User: The target is a DUF6848 domain-containing protein.

Target sequence: MSEVKTQAAKETNKEGLAESYKAKYGKVYRVVVTLEPDDSTSIQNEYFFKKPPVASYDRYIKTTAQSASKALKTFVLDNVVEEQYSKLSDDLEEYPALAISLGEKLLAMLGLSKDVNLRQL

Starting nanobody, numbered sequentially: QVQLVESGGGLVRTGGSLRLSCAASGSISGMLLFKWYRQAPGLQREWIATILSNRLKGYASSVEGRFTGSRENEETVYLYLNNLEPEDTAVYYCEVFIIRSLKEYWGQGTQVTVSS

Predicted complex (target, then binder):
Amino acid sequence: MSEVKTQAAKETNKEGLAESYKAKYGKVYRVVVTLEPDDSTSIQNEYFFKKPPVASYDRYIKTTAQSASKALKTFVLDNVVEEQYSKLSDDLEEYPALAISLGEKLLAMLGLSKDVNLRQL
Amino acid sequence: QVQLVESGGGLVRTGGSLRLSCAASGSISGMLLFKWYRQAPGLQREWIATILSNRLKGYASSVEGRFTGSRENEETVYLYLNNLEPEDTAVYYCEVFIIRSLKEYWGQGTQVTVSS
Repeated sequence: MSEVKTQAAKETNKEGLAESYKAKYGKVYRVVVTLEPDDSTSIQNEYFFKKPPVASYDRYIKTTAQSASKALKTFVLDNVVEEQYSKLSDDLEEYPALAISLGEKLLAMLGLSKDVNLRQL
Repeated sequence: QVQLVESGGGLVRTGGSLRLSCAASGSISGMLLFKWYRQAPGLQREWIATILSNRLKGYASSVEGRFTGSRENEETVYLYLNNLEPEDTAVYYCEVFIIRSLKEYWGQGTQVTVSS
């Protein structure tokens, strides 16, 4: 049995997909998460997000008044590329913690979670 | 496990200013989201601000333009209360939400009293 595809080939395919989404949406953000559907299986899911508009951030903040976890789920669904909306919606129902993993990574990649100020005394 | 230390409340005259602070400590892992609430006597607790970072924050319309939140670091936020009026008199509460674990913690509150 020949060896499974190399890591380089896998990364090249992902870069080709990212370039396709960049052509359609402009700036996109790629987030990879690891899911464990059972104790012996580990899979990686890849999601692409559009650059969130101002209205999406406003909706995020407004929703946090009611529920911080709901705000995060809404934010990732609002901004996932259209091609992945149905898949992400289904995955969020199957893996309840996925919204947290995706949301935390996406917010960090957008630079919204880091506010270090080394000069405050 | 997680402790919140609120400070900065007090008595101030109409038109005055205060700075509230909220510092989270303990076994903290992951991203923190801070919220501010207030509760005047006989009224429901009111959401007034959410602060994830200095780049992502927002306020209830009742305080927008007068109150400003800021995040000093991963575990500390401030709420600047400006142009205070007697109707701002309330106990002000800080809530921290740990995104990774979906756990929330509340401070015991700090009293703000605005006199005419």

All structures and binding effects here are computed predictions, and none has been measured.

The first step is I99F in the binder's CDR3, where I99 rests against target E104. Claim: the variant is predicted to bind better than the starting design. Agree or disagree?

Reply: Agree, it is predicted to bind better, and it becomes the baseline. F99 keeps the contact with target E104 and adds L72, I100 and L107. The larger ring probably fills a hydrophobic patch that isoleucine leaves uncovered.

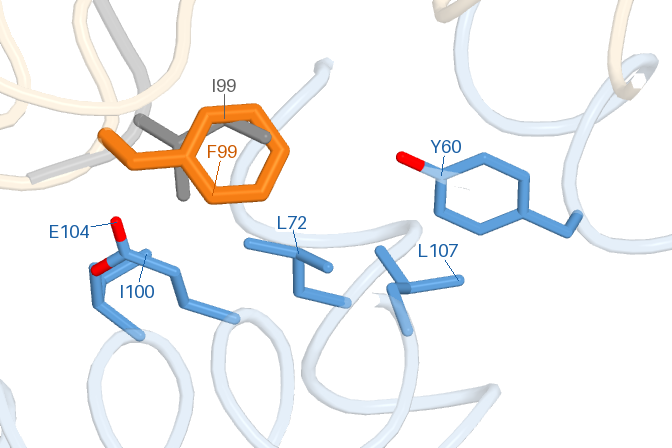
I99F near target L72, I100, E104 and L107, with the old side chain gray, the new one orange and target residues blue. Only one of the repeated predictions is pictured each time, with dashes for its possible hydrogen bonds; a bond that most other predictions lack is treated as absent in the text.

User: Next is T50L+S53W+R55T in CDR2. T50 touches target I61 and hydrogen-bonds to T64, S53 bonds to the target's L112 backbone and touches S113, and R55 bonds to its G111 backbone. Does predicted affinity improve?

Reply: No, predicted affinity drops sharply, and the variant cannot be placed reliably on the target. Added bulk and lost hydrogen bonds may both contribute, but no single substitution can be blamed.

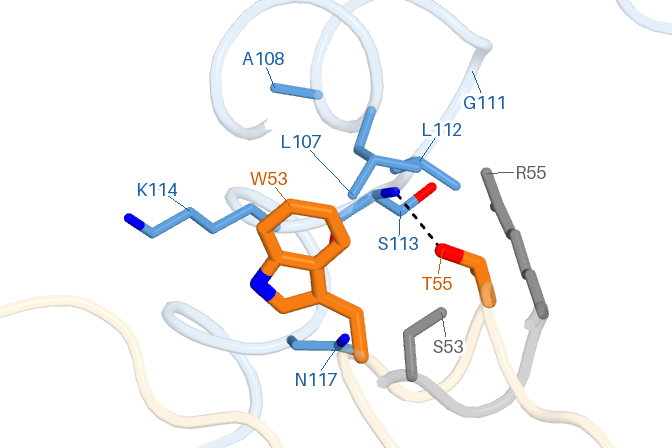
S53W and R55T near target G111, L112 and S113.

User: Take S53L alone, replacing the serine that bonds to the target's L112 backbone. My colleague expects poorer binding than the baseline. Is that the prediction?

Reply: Yes, much poorer binding is predicted. L53 only grazes target G111, and the pose shifts. Binder M31 trades target S113 for A108 and a backbone hydrogen bond to E104, while binder L56 loses Y60 and L112. A bulky nonpolar group seems ill suited to lying beside this loop's backbone.

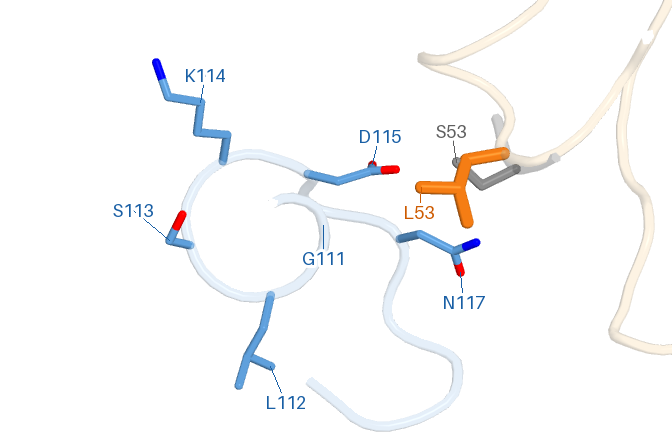
S53L near target G111, L112 and S113.

User: In T50D+N54R+F97D, T50 contacts target I61 and T64, N54 has a backbone hydrogen bond to target D115, and CDR3's F97 lies against target A68 and S69. Is the variant predicted to bind less well?

Reply: Yes, far less well, and no dependable model of the complex emerges. Burying aspartates against uncharged helical surface would plausibly be costly, though the substitutions are not separated here.

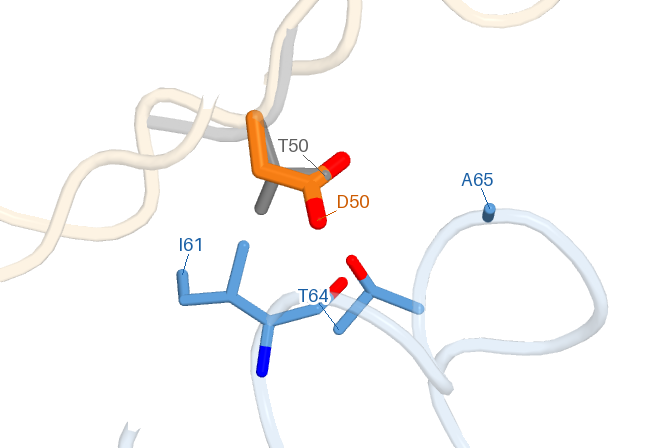
T50D near target I61, T64 and A65, with the variant laid onto the earlier design's pose.

User: N54D changes only the CDR2 residue that bonds to target D115. Claim: its predicted binding beats the baseline. Agree or disagree?

Reply: Disagree; predicted binding is about equal, so N54 stays. D54 makes no lasting contact with the target, which suggests the D115 bond contributes little.

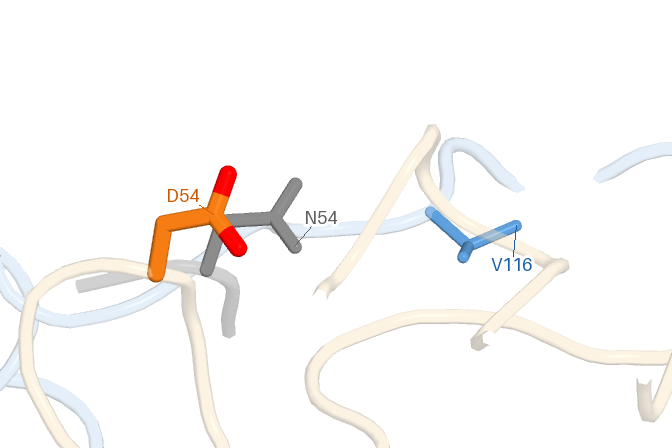
N54D near target V116.

User: I98V+L102A+K103T trims CDR3. L102 leans on target I100, while I98 and K103 have no stable contact. Does computed affinity improve?

Reply: Yes, computed affinity improves, and this becomes the baseline. A102 just brushes target I100, V98 and T103 stay clear, and binder L33 gains contact with target T64. Smaller side chains may let the loops settle better, but the contacts don't clearly explain the gain or single out a substitution.

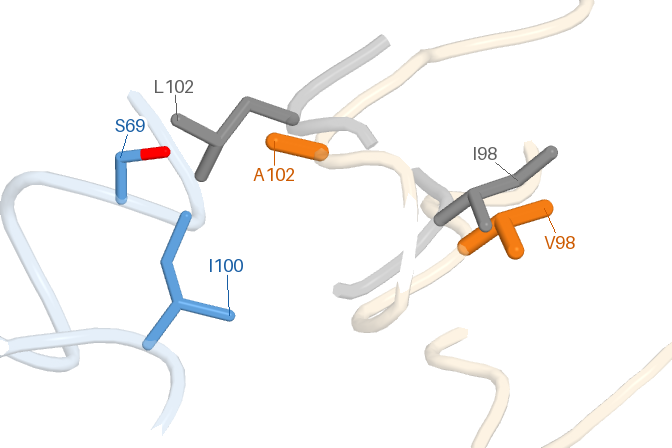
L102A and I98V near target S69 and I100.

User: Now G30N+F97L+F99Y. G30 in CDR1 has no steady partner, F97 touches target A68, and F99 covers target L72, I100, E104 and L107. Is my colleague right to expect weaker binding?

Reply: Yes, the prediction is much weaker binding. N30 skims target K114, and L97 still meets A68. Y99 hydrogen-bonds to target Y60 and keeps L72 but loses I100, E104 and L107. Its hydroxyl may draw the ring off the patch, although the other substitutions could account for the drop.

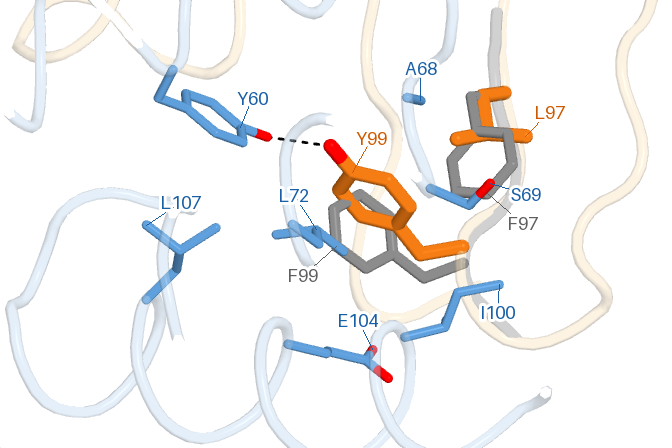
F99Y and F97L near target Y60, A68, L72 and I100.

User: Does F97L by itself, replacing the ring against target A68, bind less well in the predictions?

Reply: Yes, predicted binding is far weaker, so F97L could explain the previous result unaided. L97 keeps A68, but binder Y37 loses its hydrogen bond to the target's A65 backbone, and binder L33 moves from T64 to Y60. New links from binder Y59 to target K62 and binder E72 to target R119 don't compensate. The ring probably helps seat the nanobody on this helix.

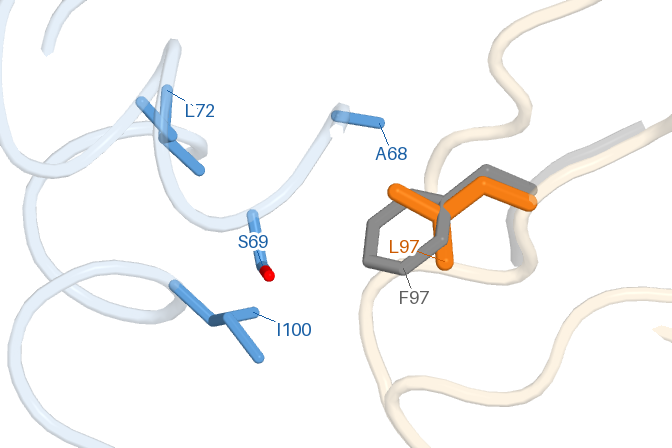
F97L near target A68, S69 and L72.

User: M31R replaces a CDR1 methionine lying against target E104 and S113. Claim: it is a better binder in the model. Agree or disagree?

Reply: Disagree; modelled binding is about equal, and M31 stays. R31 keeps those contacts and forms a salt bridge with E104, but also meets the positively charged target K114. Binder L33 loses target T64, and F99 loses L107. The attraction is probably offset by the repulsion and lost packing.

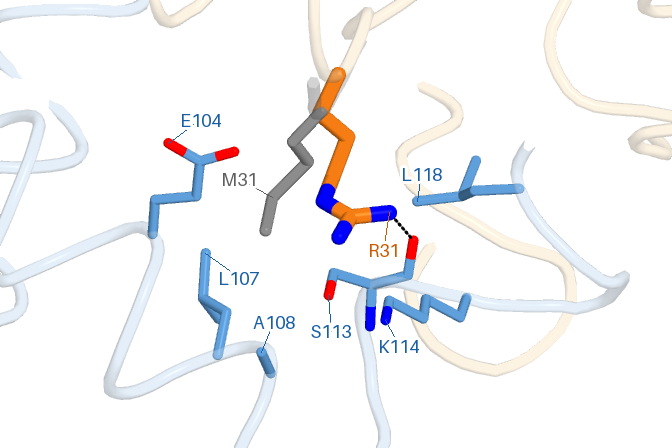
M31R near target E104, S113 and K114.

User: S53D puts an aspartate where serine bonds to the target's L112 backbone. Does predicted affinity rise?

Reply: No, predicted affinity holds steady, and S53 stays. D53 touches L112 without the hydrogen bond, while binder M31 gains target A108 and a backbone bond to E104. Since leucine fares so poorly here, a short polar side chain may matter more than the bond itself.

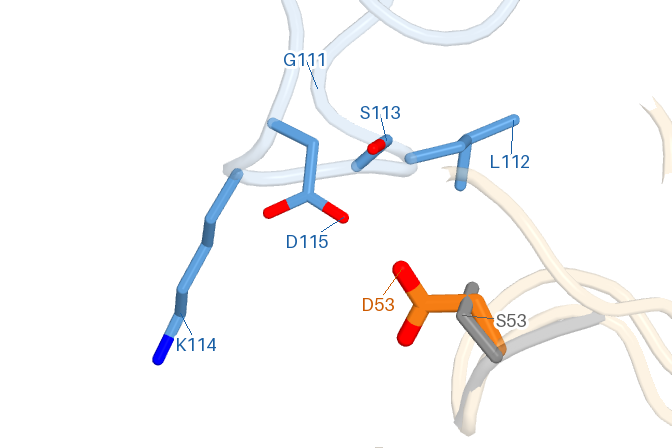
S53D near target L112, S113 and K114.

User: Consider G30T+L52R+L56N. G30 has no regular contact. In CDR2, L52 touches target L107 and S113, and L56 nestles among target Y57, Y60, I61 and L112. Does the model support my colleague's guess of poorer binding?

Reply: Yes, modelled binding is far poorer, with no trustworthy placement on the target. Swapping both leucines for polar residues likely disrupts hydrophobic packing, but their individual shares are unknown.

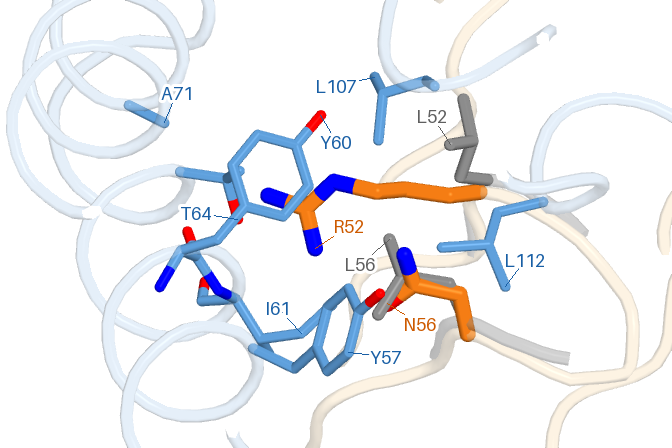
L52R and L56N near target Y57, Y60, I61, L107 and L112, with the variant laid onto the earlier design's pose.

User: L56M changes just the leucine among target Y57, Y60, I61 and L112. Is it expected to bind less well than the baseline?

Reply: Yes, it is expected to bind less well. M56 keeps those neighbours and adds target L107. Binder L33 shifts from target T64 to Y60, and framework W47 gains target K62. The extra contacts don't explain a loss; perhaps branched leucine fits more snugly than flexible methionine.

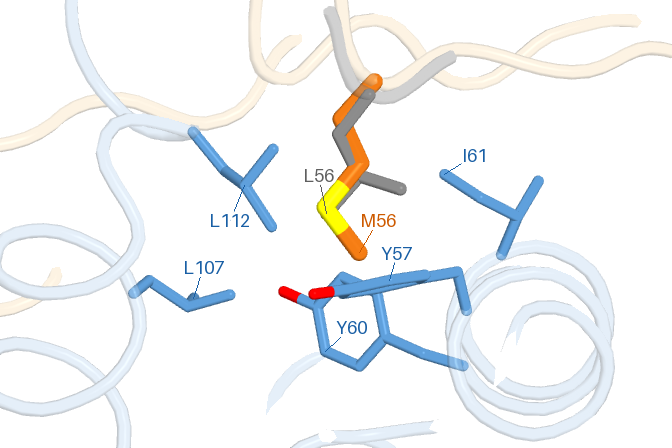
L56M near target Y57, Y60, I61, L107 and L112.

User: Next is N54V+K57S+R100D. N54 hydrogen-bonds to target D115, K57 in CDR2 grazes target I61, and R100 in CDR3 has no persistent contact in the baseline. Claim: predicted binding is better. Agree or disagree?

Reply: Disagree; predicted binding is worse. V54 loses the D115 bond, S57 still grazes I61, and D100 sits close to the similarly charged target E104. Since N54D gives up the bond at no clear cost, repulsion is a reasonable suspect, though it is not isolated.

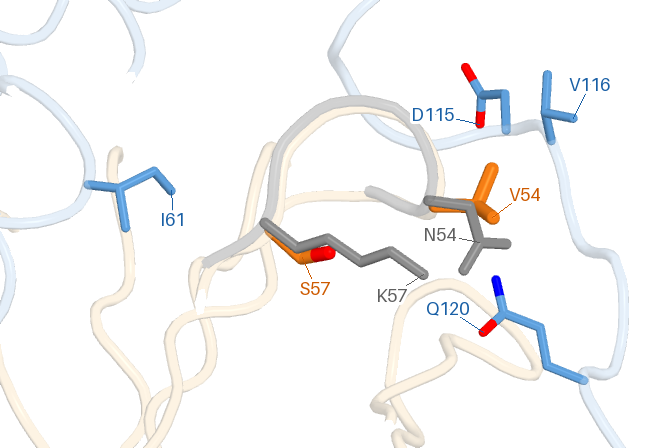
N54V and K57S near target I61, D115 and V116.

User: In G30E+L33F+N54R, G30 has no fixed partner, CDR1's L33 sits against target T64 and A68, and N54 bonds to target D115. Does computed affinity improve?

Reply: No, computed affinity falls steeply. E30 finds no partner, F33 adds target Y60 and L72, and R54 hardly reaches D115. Binder R55 also loses its bond to the target's G111 backbone. F33 may crowd the interface, but R54, present in another poor variant, could also be responsible.

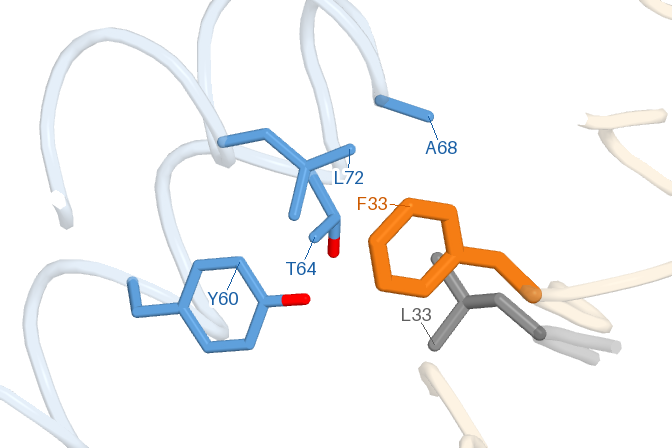
L33F near target Y60, T64, A68 and L72.

User: R55L removes the arginine that bonds to the target's G111 backbone. Is binding predicted to be poorer, as my colleague thinks?

Reply: No, predicted binding is comparable, and the baseline keeps R55. L55 rests against target L112, and binder S53 gains contact with target S113. Either the hydrogen bond is worth little or the new packing makes up for it.

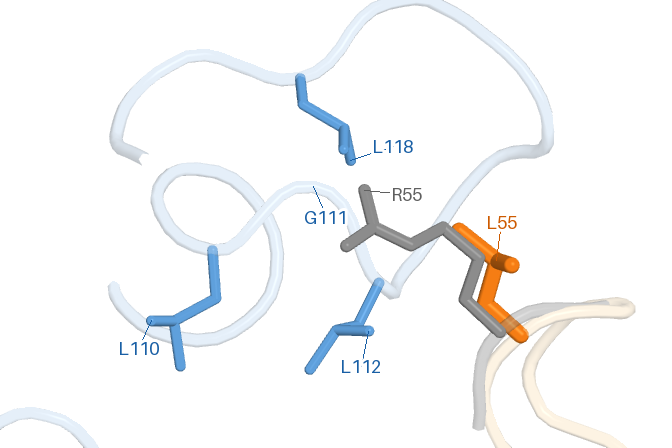
R55L near target G111 and L112.

User: S53K places a lysine where serine bonds to the target's L112 backbone. Is it predicted to bind less well?

Reply: Yes, far less well in the prediction. K53 holds no stable contact, binder W47 loses target I61, and binder L33 moves from T64 to Y60, though M31 gains a backbone bond to target E104. Lysine is polar but probably too long here, and its charge may sit badly near target K114.

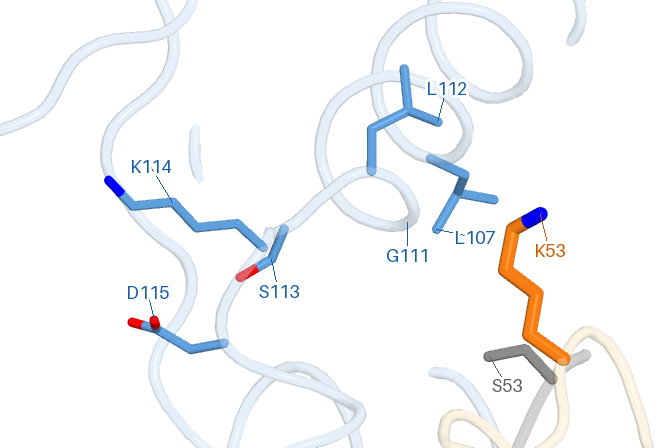
S53K near target L112, S113 and K114.

User: F99K replaces the ring that covers target L72, I100, E104 and L107. Claim: it is predicted to outperform the baseline. Agree or disagree?

Reply: Disagree; it is predicted to bind worse. K99 forms a salt bridge with target E104 but leaves L72, I100 and L107. Binder M31 loses target E104 and S113, and L33 loses T64, while L52 gains Y60. The charge pair apparently cannot replace the buried hydrophobic surface.

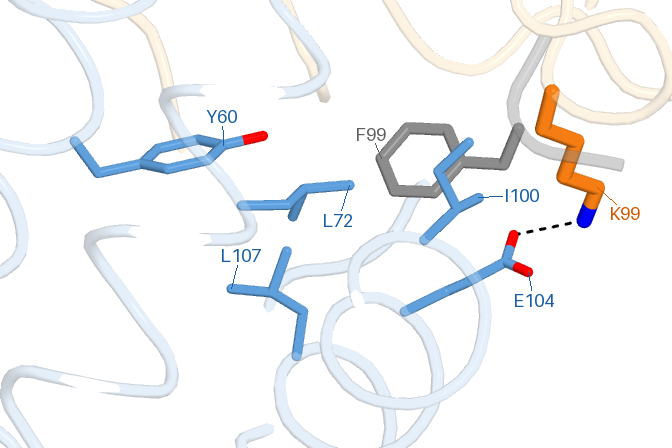
F99K near target L72, I100, E104 and L107.

User: Which design is best overall, and what does this target want?

Reply: The best carries I98V+I99F+L102A+K103T. It is predicted to bind far better than the starting nanobody, with a confidently modelled interface.

Final sequence: QVQLVESGGGLVRTGGSLRLSCAASGSISGMLLFKWYRQAPGLQREWIATILSNRLKGYASSVEGRFTGSRENEETVYLYLNNLEPEDTAVYYCEVFVFRSATEYWGQGTQVTVSS

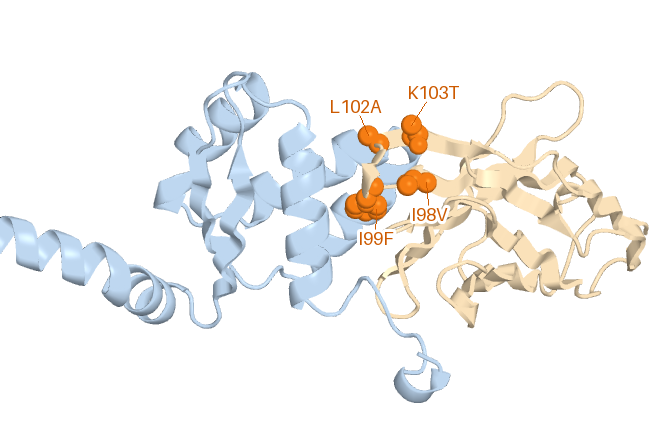
The final complex, with the target pale blue, the binder pale orange and side chains that differ from the start as orange spheres.

The predictions favor well-fitted hydrophobic side chains against the target's helices: binder F99 over L72, I100 and L107, F97 against A68, and L56 among Y57, Y60, I61 and L112. Binder position 53, beside the target's L112 loop, does best with a short polar residue, serine or aspartate. The trimmed CDR3 with V98, A102 and T103 is favored as a set.

Binder L33, K35, Y37, W47 and T50 line the target's I61 to A68 stretch, L52 meets target L107, and E74 pairs with target K114, though none is tested alone. Binder positions 31, 54 and 55 each accept a substitution with little predicted change.

The predictions argue against leucine or lysine at binder position 53, leucine at 97, methionine at 56 and lysine at 99. Less certainly, they disfavor polar or charged residues at 52 and 56 and acidic ones near target E104. Neither added salt bridge to E104 improves predicted binding, so preserving the hydrophobic fit comes first.